The target is YbeY from Rhodospirillaceae, an endoribonuclease of a family involved in ribosomal RNA maturation.

Target sequence: MHKTTIEVKVDYNKWYGASSEIVEVCKETILTVLNSELTPIISPSDQISILLTTDEQMGRLNKCYRGKNKPTNVLSFASGLKKVKDIPVFLGDIALGYSIALEESIKADIPFIDHIQHLLIHGCLHILGFDHENDIEAKKMENIEINILKNLGINNPYRTLLPT

The site spans several strands, a helix running through Gln57 to Tyr65, and a loop region around Leu81 to Phe90. The binder is a 74-residue minibinder with two helices.

Starting sequence: DDDDDDDDDDELMKYFKERQELLKQIQKALEKLEDNGDDDDDEEIRKEALKLWKELIRLSFLFFVLLAEISSRR

Predicted starting complex, target first:
Amino acid sequence: MHKTTIEVKVDYNKWYGASSEIVEVCKETILTVLNSELTPIISPSDQISILLTTDEQMGRLNKCYRGKNKPTNVLSFASGLKKVKDIPVFLGDIALGYSIALEESIKADIPFIDHIQHLLIHGCLHILGFDHENDIEAKKMENIEINILKNLGINNPYRTLLPT
Amino acid sequence: DDDDDDDDDDELMKYFKERQELLKQIQKALEKLEDNGDDDDDEEIRKEALKLWKELIRLSFLFFVLLAEISSRR
Repeated sequence: MHKTTIEVKVDYNKWYGASSEIVEVCKETILTVLNSELTPIISPSDQISILLTTDEQMGRLNKCYRGKNKPTNVLSFASGLKKVKDIPVFLGDIALGYSIALEESIKADIPFIDHIQHLLIHGCLHILGFDHENDIEAKKMENIEINILKNLGINNPYRTLLPT
Repeated sequence: DDDDDDDDDDELMKYFKERQELLKQIQKALEKLEDNGDDDDDEEIRKEALKLWKELIRLSFLFFVLLAEISSRR
């Protein structure tokens, strides 16, 4: 059993329409990232927080945190704390916006719950220090996402054809 | 936009600024602990780091409360 504390807050009831077990889905998804051989080894007592919220709140968070006046699908608030022996580390926060994420899943013709899990994986990798500032890092991060999604039984989203 | 929206944005900015300051304090305490805990100074530094850690958790919890309050005002 994974001991990392994963706290999930849902401040928009429609998230439960994606799954009545959305909180457990979030926890399972993050644990799959943290237990992957492709990601850094974590301490059992480390902590991640997840917020499932509205596009309006994502817009406020994006404005205040990144200075951008637009809603976004996912935000990651990495703590930047270095690991020290025997001290638990707060790794960071992940926030998801409901309507943008739903619209993306519909446009890509994939199950909403699968898209939510992909966004969580993406945000978690950013908290763990992965980035896509250049082509090498982007490909590495993408390959890790694909691997983790497969462990969850989710098709590779990067092979999706979008002709329309 | 009305006055309430501006106040909400200011509160979020204050929260993020306080969060950044607290993270810096925690990082400094954690760096001191890398020296291995053999003396009283190390024990006191460990206590400070755990205290700051608990404050960060409390601040994150208040963040969710603040967001819920902003949503209900609409």

All structures and effects on binding described here are computed, not measured. Each design is made from the best so far, called the working design, and compared with it.

## Design 1: L33I/E34N

The predicted effect of L33I/E34N on target engagement is negligible. Both positions lie in the binder's first helix. Neither the start nor this variant settles into a reliable pose, so there are no contacts to interpret, and the start remains the working design.

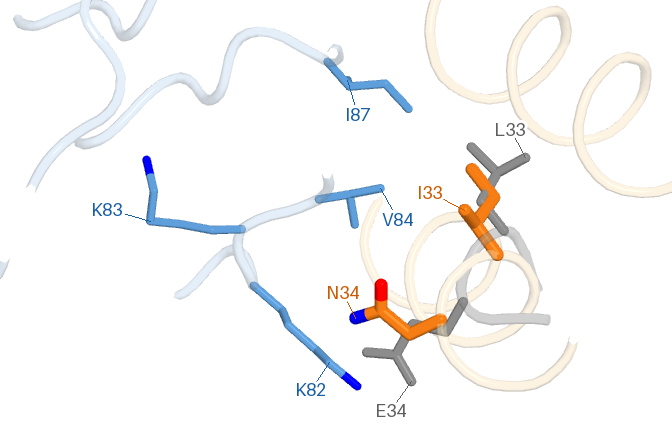
L33I/E34N near the target's Lys82, Val84 and Ile87, with old side chains gray, new ones orange and target residues blue. Dashes in these pictures mark polar contacts in a single prediction; some don't hold up in repeat predictions, and the text doesn't count them.

## Design 2: L50M

The modelled interface with L50M is likely no better or worse than before. One hydrophobic side chain replaces another in the second helix, and the binder's placement stays uncertain. The change is dropped.

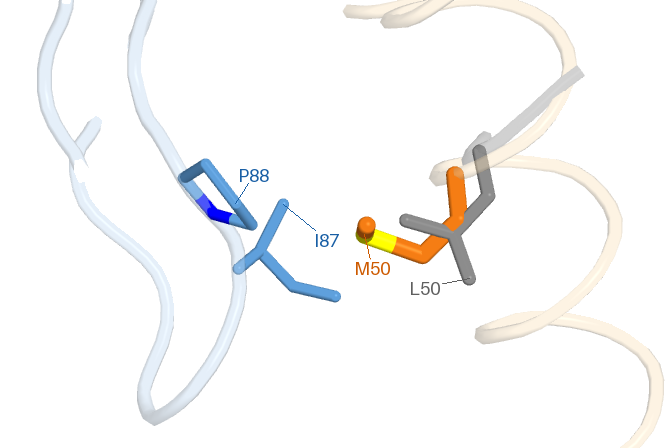
L50M with the target's Ile87 and Pro88.

## Design 3: F16I

With F16I, the binder is expected to bind much as before. The first helix trades an aromatic ring for a branched side chain, but with neither version convincingly docked, this says little about the position. Phe16 stays.

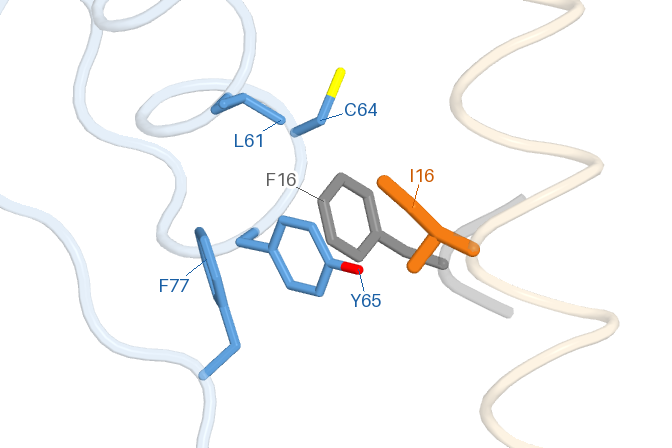
F16I with the target's Leu61, Cys64, Tyr65 and Phe77.

## Design 4: W53N

W53N is predicted to benefit binding, and a credible pose appears. In the second helix, Asn53 rests against the target's Val89 and Phe90 and hydrogen-bonds to the Phe90 backbone. A small polar group can probably approach that backbone where a bulky indole cannot. This becomes the working design.

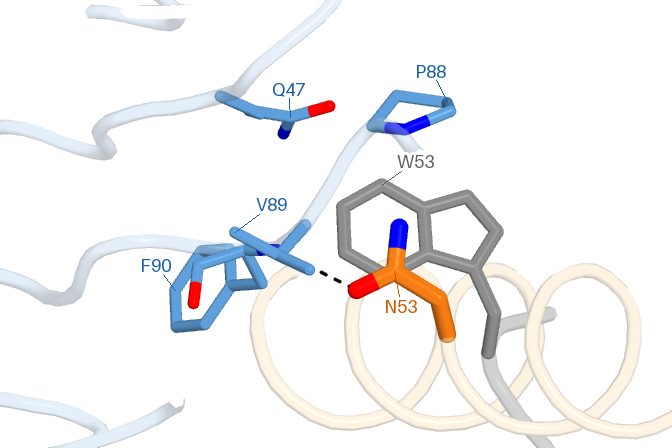
W53N with the target's Gln47, Pro88, Val89 and Phe90.

## Design 5: L50E/N53D

L50E/N53D makes an equivalent binder in the prediction. Glu50 gives up the leucine's contact with the target's Pro88, while Asp53 keeps the Val89 contact and the hydrogen bond to the Phe90 backbone. Aspartate's similar shape apparently lets it stand in for asparagine. Neither change is kept.

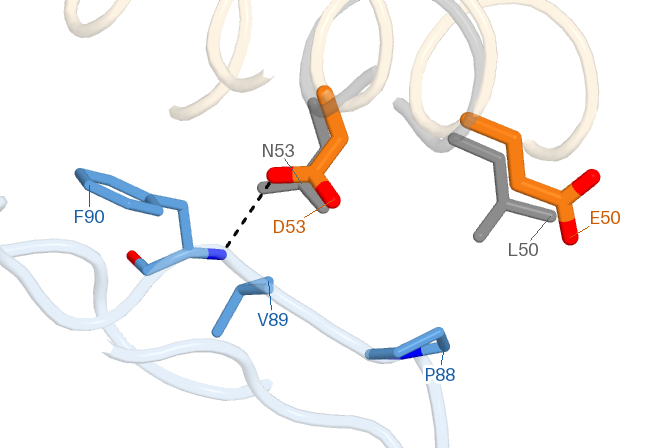
L50E/N53D with the target's Pro88, Val89 and Phe90.

## Design 6: R19F/S60D

In the R19F/S60D variant, predicted binding is far weaker, and the pose is no longer reliable. Arg19, in the first helix, had formed a salt bridge with the target's Asp93 and both packed against Phe77 and hydrogen-bonded to its backbone. Ser60, in the second, had touched the target's Phe90 and hydrogen-bonded to the same Asp93.

Removing a positive partner while adding a negative charge beside that aspartate plausibly explains the loss, though the two effects cannot be separated. Both changes are discarded.

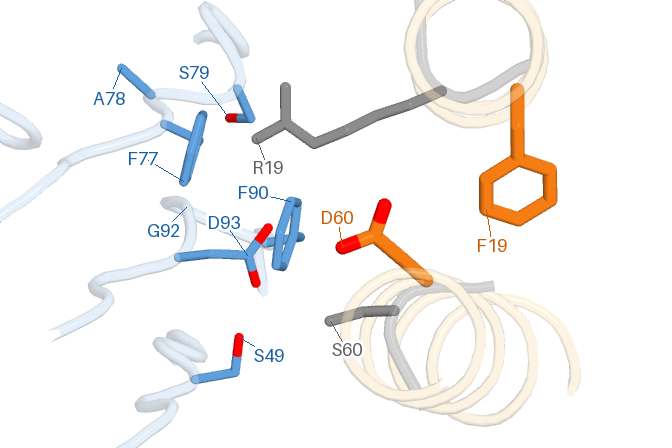
R19F/S60D with the target's Phe77, Phe90 and Asp93.

## Design 7: Y15L/F64V

Y15L/F64V leaves computed engagement comparable to the working design's. Position 15 has no stable contact either way. Val64 loses the ring's packing against the target's Lys9, Ser49 and Leu51, and the binder's Phe16 loses the target's Cys64. The contacts do not explain why this costs so little. Neither change is kept.

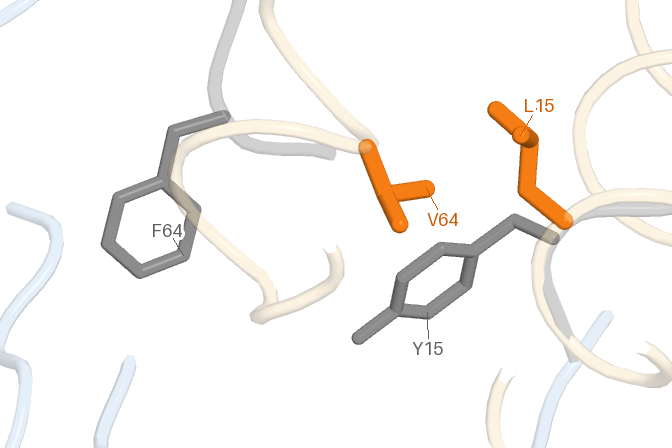
Y15L/F64V, with the old binder laid onto the new pose and no target residue close enough to draw.

## Design 8: L50E/I57V

The predicted interface for L50E/I57V is about as good as the working design's. Glu50 only grazes the target's Pro88, while the shorter Val57 still reaches the target's Gln47 and Phe90. Position 50 again appears tolerant of charge. The working design stands.

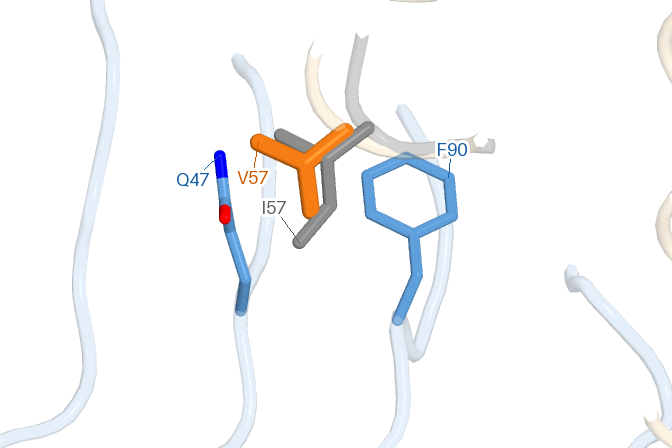
I57V with the target's Gln47 and Phe90.

## Design 9: F61R

With F61R, the binder is predicted to bind more avidly. Phe61, in the second helix, had no lasting target contact, whereas arginine forms a salt bridge with Glu7 on a target strand. Turning an idle hydrophobic residue into a charge partner likely explains the gain, which comes despite the binder's Asp5 losing its salt bridge to the target's Arg60. F61R is carried forward.

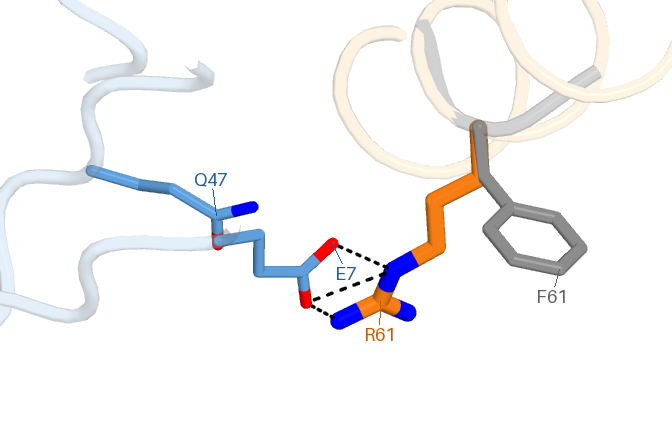
F61R with the target's Glu7 and Gln47.

## Design 10: L67I/S71T

L67I/S71T is likely beneficial for predicted binding. Late in the second helix, Leu67 had touched the target's Leu61 and made a backbone hydrogen bond to Gln57. Ile67 instead packs against both and adds Leu51. Thr71 trades the serine's hydrogen bond to Gln57 for light contact with it and the target's Asp11, and the binder's Asp5 regains its salt bridge.

Broader packing may outweigh the lost hydrogen bonds, but neither change is tested alone. Both join the working design.

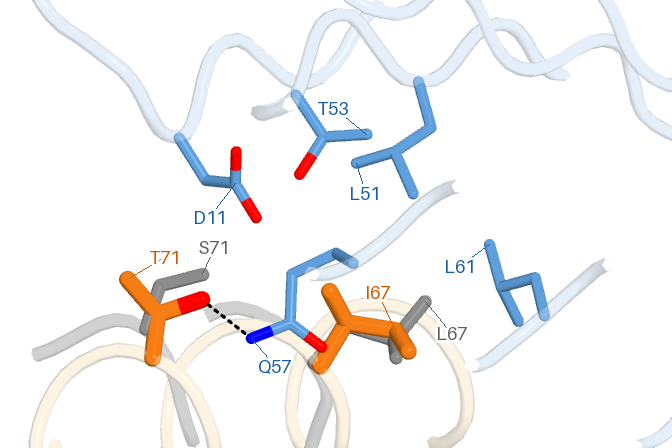
L67I/S71T with the target's Asp11, Leu51, Gln57 and Leu61.

## Design 11: L23N/N53S

L23N/N53S yields a binder predicted to match the working design. Asn23 keeps the leucine's contacts with the target's Ser79 and Leu81 and adds a hydrogen bond to the Ser79 backbone. Ser53 retains the asparagine's bond to the target's Pro88 backbone but loses Val89 and Phe90. The binder's Arg19 shifts from the target's Phe77 toward Phe90. Gains and losses seem to balance, and the pair is dropped.

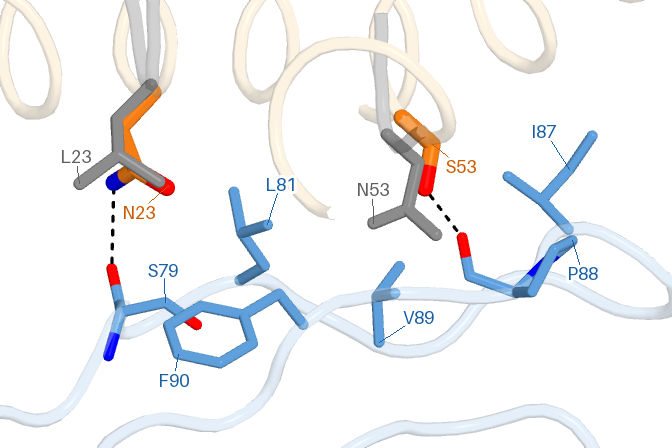
L23N/N53S with the target's Ser79, Leu81, Pro88, Val89 and Phe90.

## Design 12: F16Y/R61W

In the F16Y/R61W variant, the modelled association is much weaker. Phe16 had nestled among the target's Leu61, Cys64, Tyr65 and Phe77, but tyrosine reaches only Tyr65, and the binder's Asp9, Leu12 and Arg19 also lose packing. Trp61 lies against the target's Glu7, Val8 and Lys9 without the salt bridge.

A hydroxyl may fit poorly in the largely hydrophobic pocket, though the lost charge pair could contribute too. Neither change is kept.

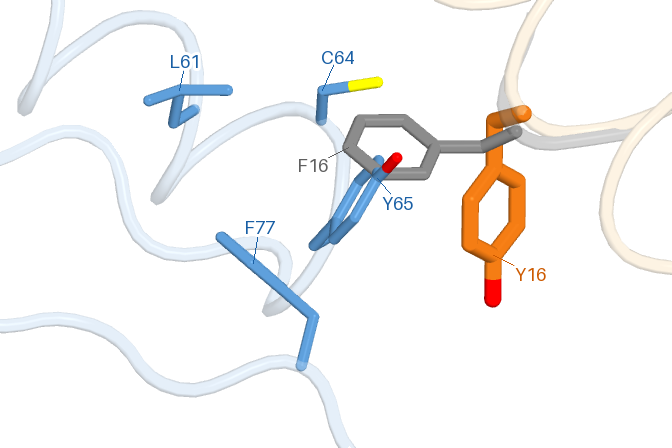
F16Y with the target's Leu61, Cys64, Tyr65 and Phe77.

## Design 13: I67V

The computed effect of I67V on engagement is minimal. Valine keeps the target's Leu51 and Gln57, adding a backbone hydrogen bond to the latter, but loses Leu61. The binder's Asp5 and Asp9 lose their salt bridges to the target's Arg60 while contacts form elsewhere, suggesting those bridges are replaceable. Ile67 stays.

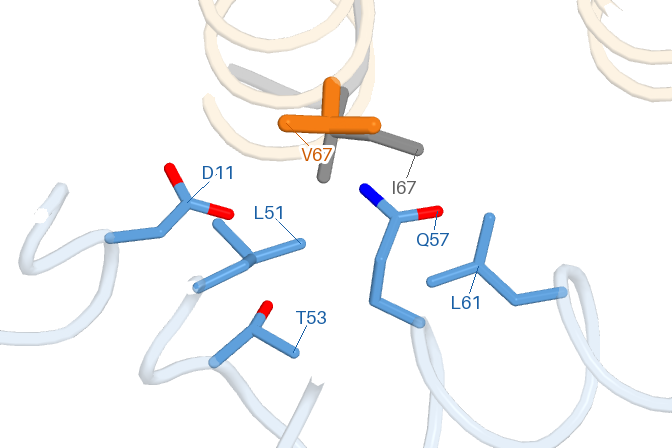
I67V with the target's Leu51, Gln57 and Leu61.

## Design 14: F64H

The modelled interface with F64H is likely on a par with the working design's. Histidine still lies across the target's Lys9, Ser49 and Leu51, losing only Ile50. Together with the earlier valine, this suggests the position does not demand phenylalanine. The change is not adopted.

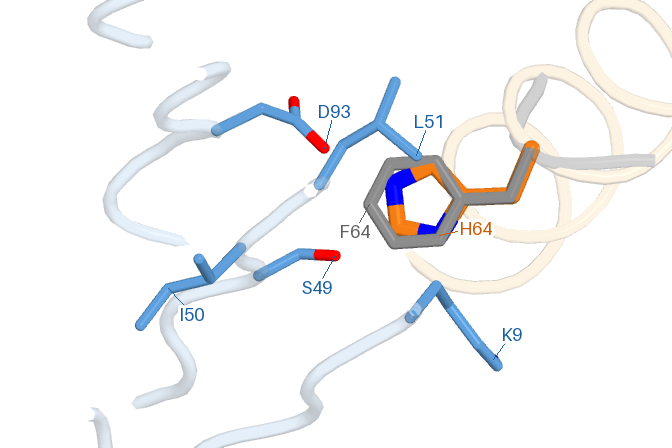
F64H with the target's Lys9, Ser49, Ile50 and Leu51.

## Design 15: L30V/S60G

With L30V/S60G, the binder is expected to bind less avidly. Leu30, in the first helix, had spanned the target's Leu81, Val84 and Ile87, whereas valine touches Lys82 and Val84. Gly60 loses both the contact with the target's Phe90 and the hydrogen bond to Asp93, and the binder's Ile57 also leaves Phe90.

Either truncation could be responsible, and glycine also tends to destabilize helices. The pair is discarded.

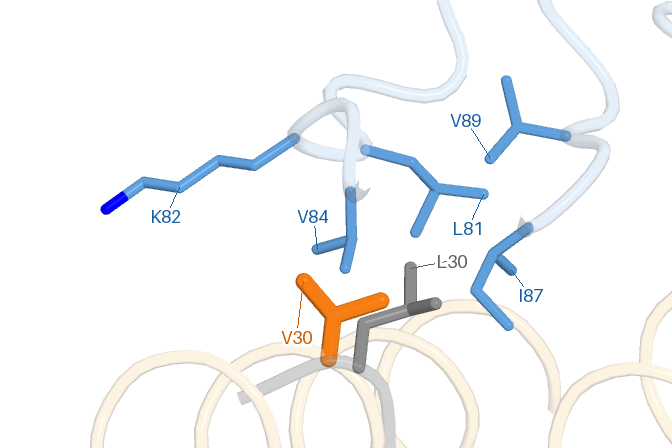
L30V with the target's Leu81, Lys82, Val84 and Ile87.

## Design 16: D5S/F16E

D5S/F16E is predicted to be highly detrimental to binding. Ser5 loses the salt bridge to the target's Arg60. Glu16 touches and hydrogen-bonds to the target's Tyr65 but abandons Leu61, Cys64 and Phe77, and the binder's Asp9 and Leu12 lose packing too.

Designs 9 and 13 tolerate losing the Asp5 bridge, so a charge in the hydrophobic pocket is the likelier cause, echoing the retreat seen with Tyr16. Neither change is kept.

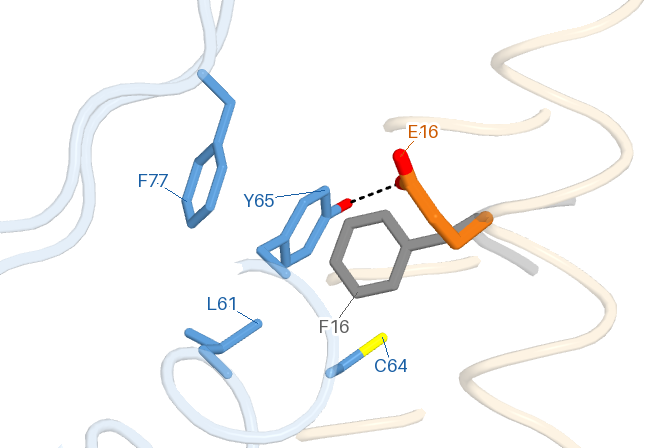
F16E with the target's Leu61, Cys64, Tyr65 and Phe77.

## Design 17: L12I/R74Q

L12I/R74Q makes a better binder in the prediction. Ile12 meets the same target residues as leucine: Arg60, Leu61 and Cys64. At the binder's C-terminus, Arg74 had no stable contact, while glutamine brushes the target's Glu56, Gln57 and Arg60. The binder's Phe64 gains contact with the target's Asp93, and Ile67 and Ile70 each lose some packing.

Removing a positive charge near the target's Arg60 may help, but the contacts give no clear explanation. Both changes are carried forward.

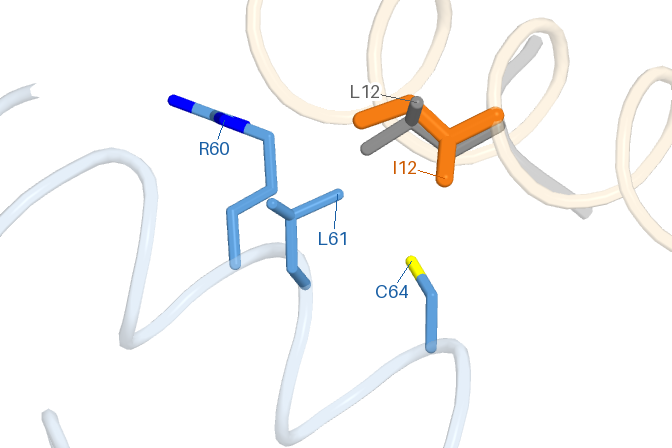
L12I with the target's Arg60, Leu61 and Cys64.

## Design 18: L33Y/N53G

In the L33Y/N53G variant, predicted binding is weaker. Tyr33 keeps the leucine's contact with the target's Ile87 and adds Val84. Gly53 loses the target's Val89 and the hydrogen bond to the Phe90 backbone. Since Asn, Asp and Ser all bond to the backbone of this stretch, glycine is the likelier cause, although it is not tested alone. The pair is dropped.

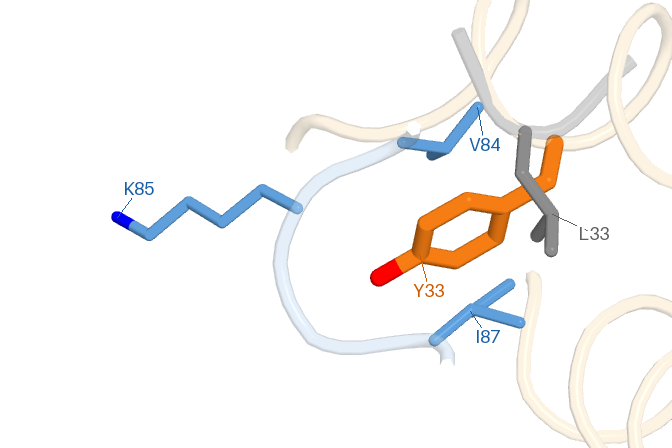
L33Y with the target's Val84, Lys85 and Ile87.

## Design 19: M13R

M13R leaves predicted engagement about the same. In the first helix, arginine touches the target's Cys64 just as methionine does, probably through its aliphatic stem, and gains no salt bridge. Met13 stays.

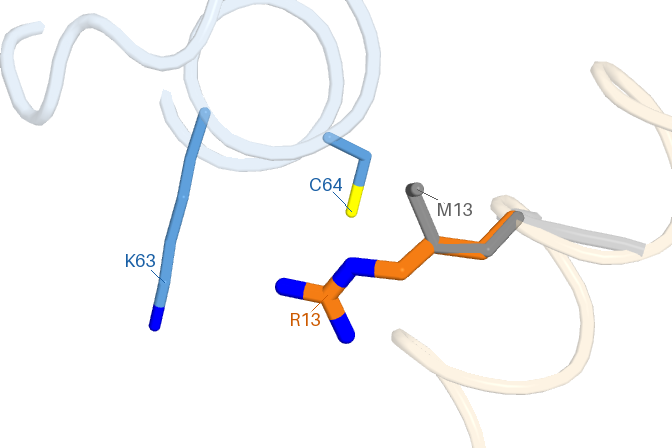
M13R with the target's Lys63 and Cys64.

## What the target wants

The best overall is design 17, which carries L12I/W53N/F61R/L67I/S71T/R74Q. It has a confident modelled interface and is predicted to bind far better than the start.

Final sequence: DDDDDDDDDDEIMKYFKERQELLKQIQKALEKLEDNGDDDDDEEIRKEALKLNKELIRLSRLFFVLIAEITSRQ

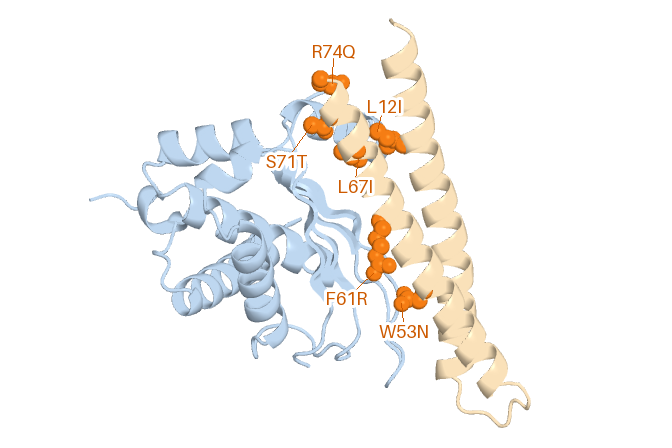
The final complex, with the target pale blue, the binder pale orange and side chains that differ from the start as orange spheres.

The predictions favor a small polar residue at binder position 53, able to hydrogen-bond to the target's backbone around Pro88 to Phe90, and arginine at 61 to pair with the target's Glu7. These are the two gains traced to single changes.

Evidence from paired changes favors keeping the binder's Arg19 and Ser60 as partners for the target's Asp93, and Phe16 against the target's Cys64, Tyr65 and Phe77. It also supports hydrophobic side chains at binder position 12 against the target's helix, at 30 against Leu81, Val84 and Ile87, and at 67, where isoleucine or valine covers Leu51. Binder positions 13, 23, 50 and 64 appear more forgiving.

The predictions argue against tryptophan at binder position 53. With less certainty, because each came with a second change, they also disfavor glycine at 53 or 60, tyrosine or glutamate at 16, shortening Leu30, aromatic replacements for Arg19 or Arg61, and an acid at 60 facing the target's Asp93.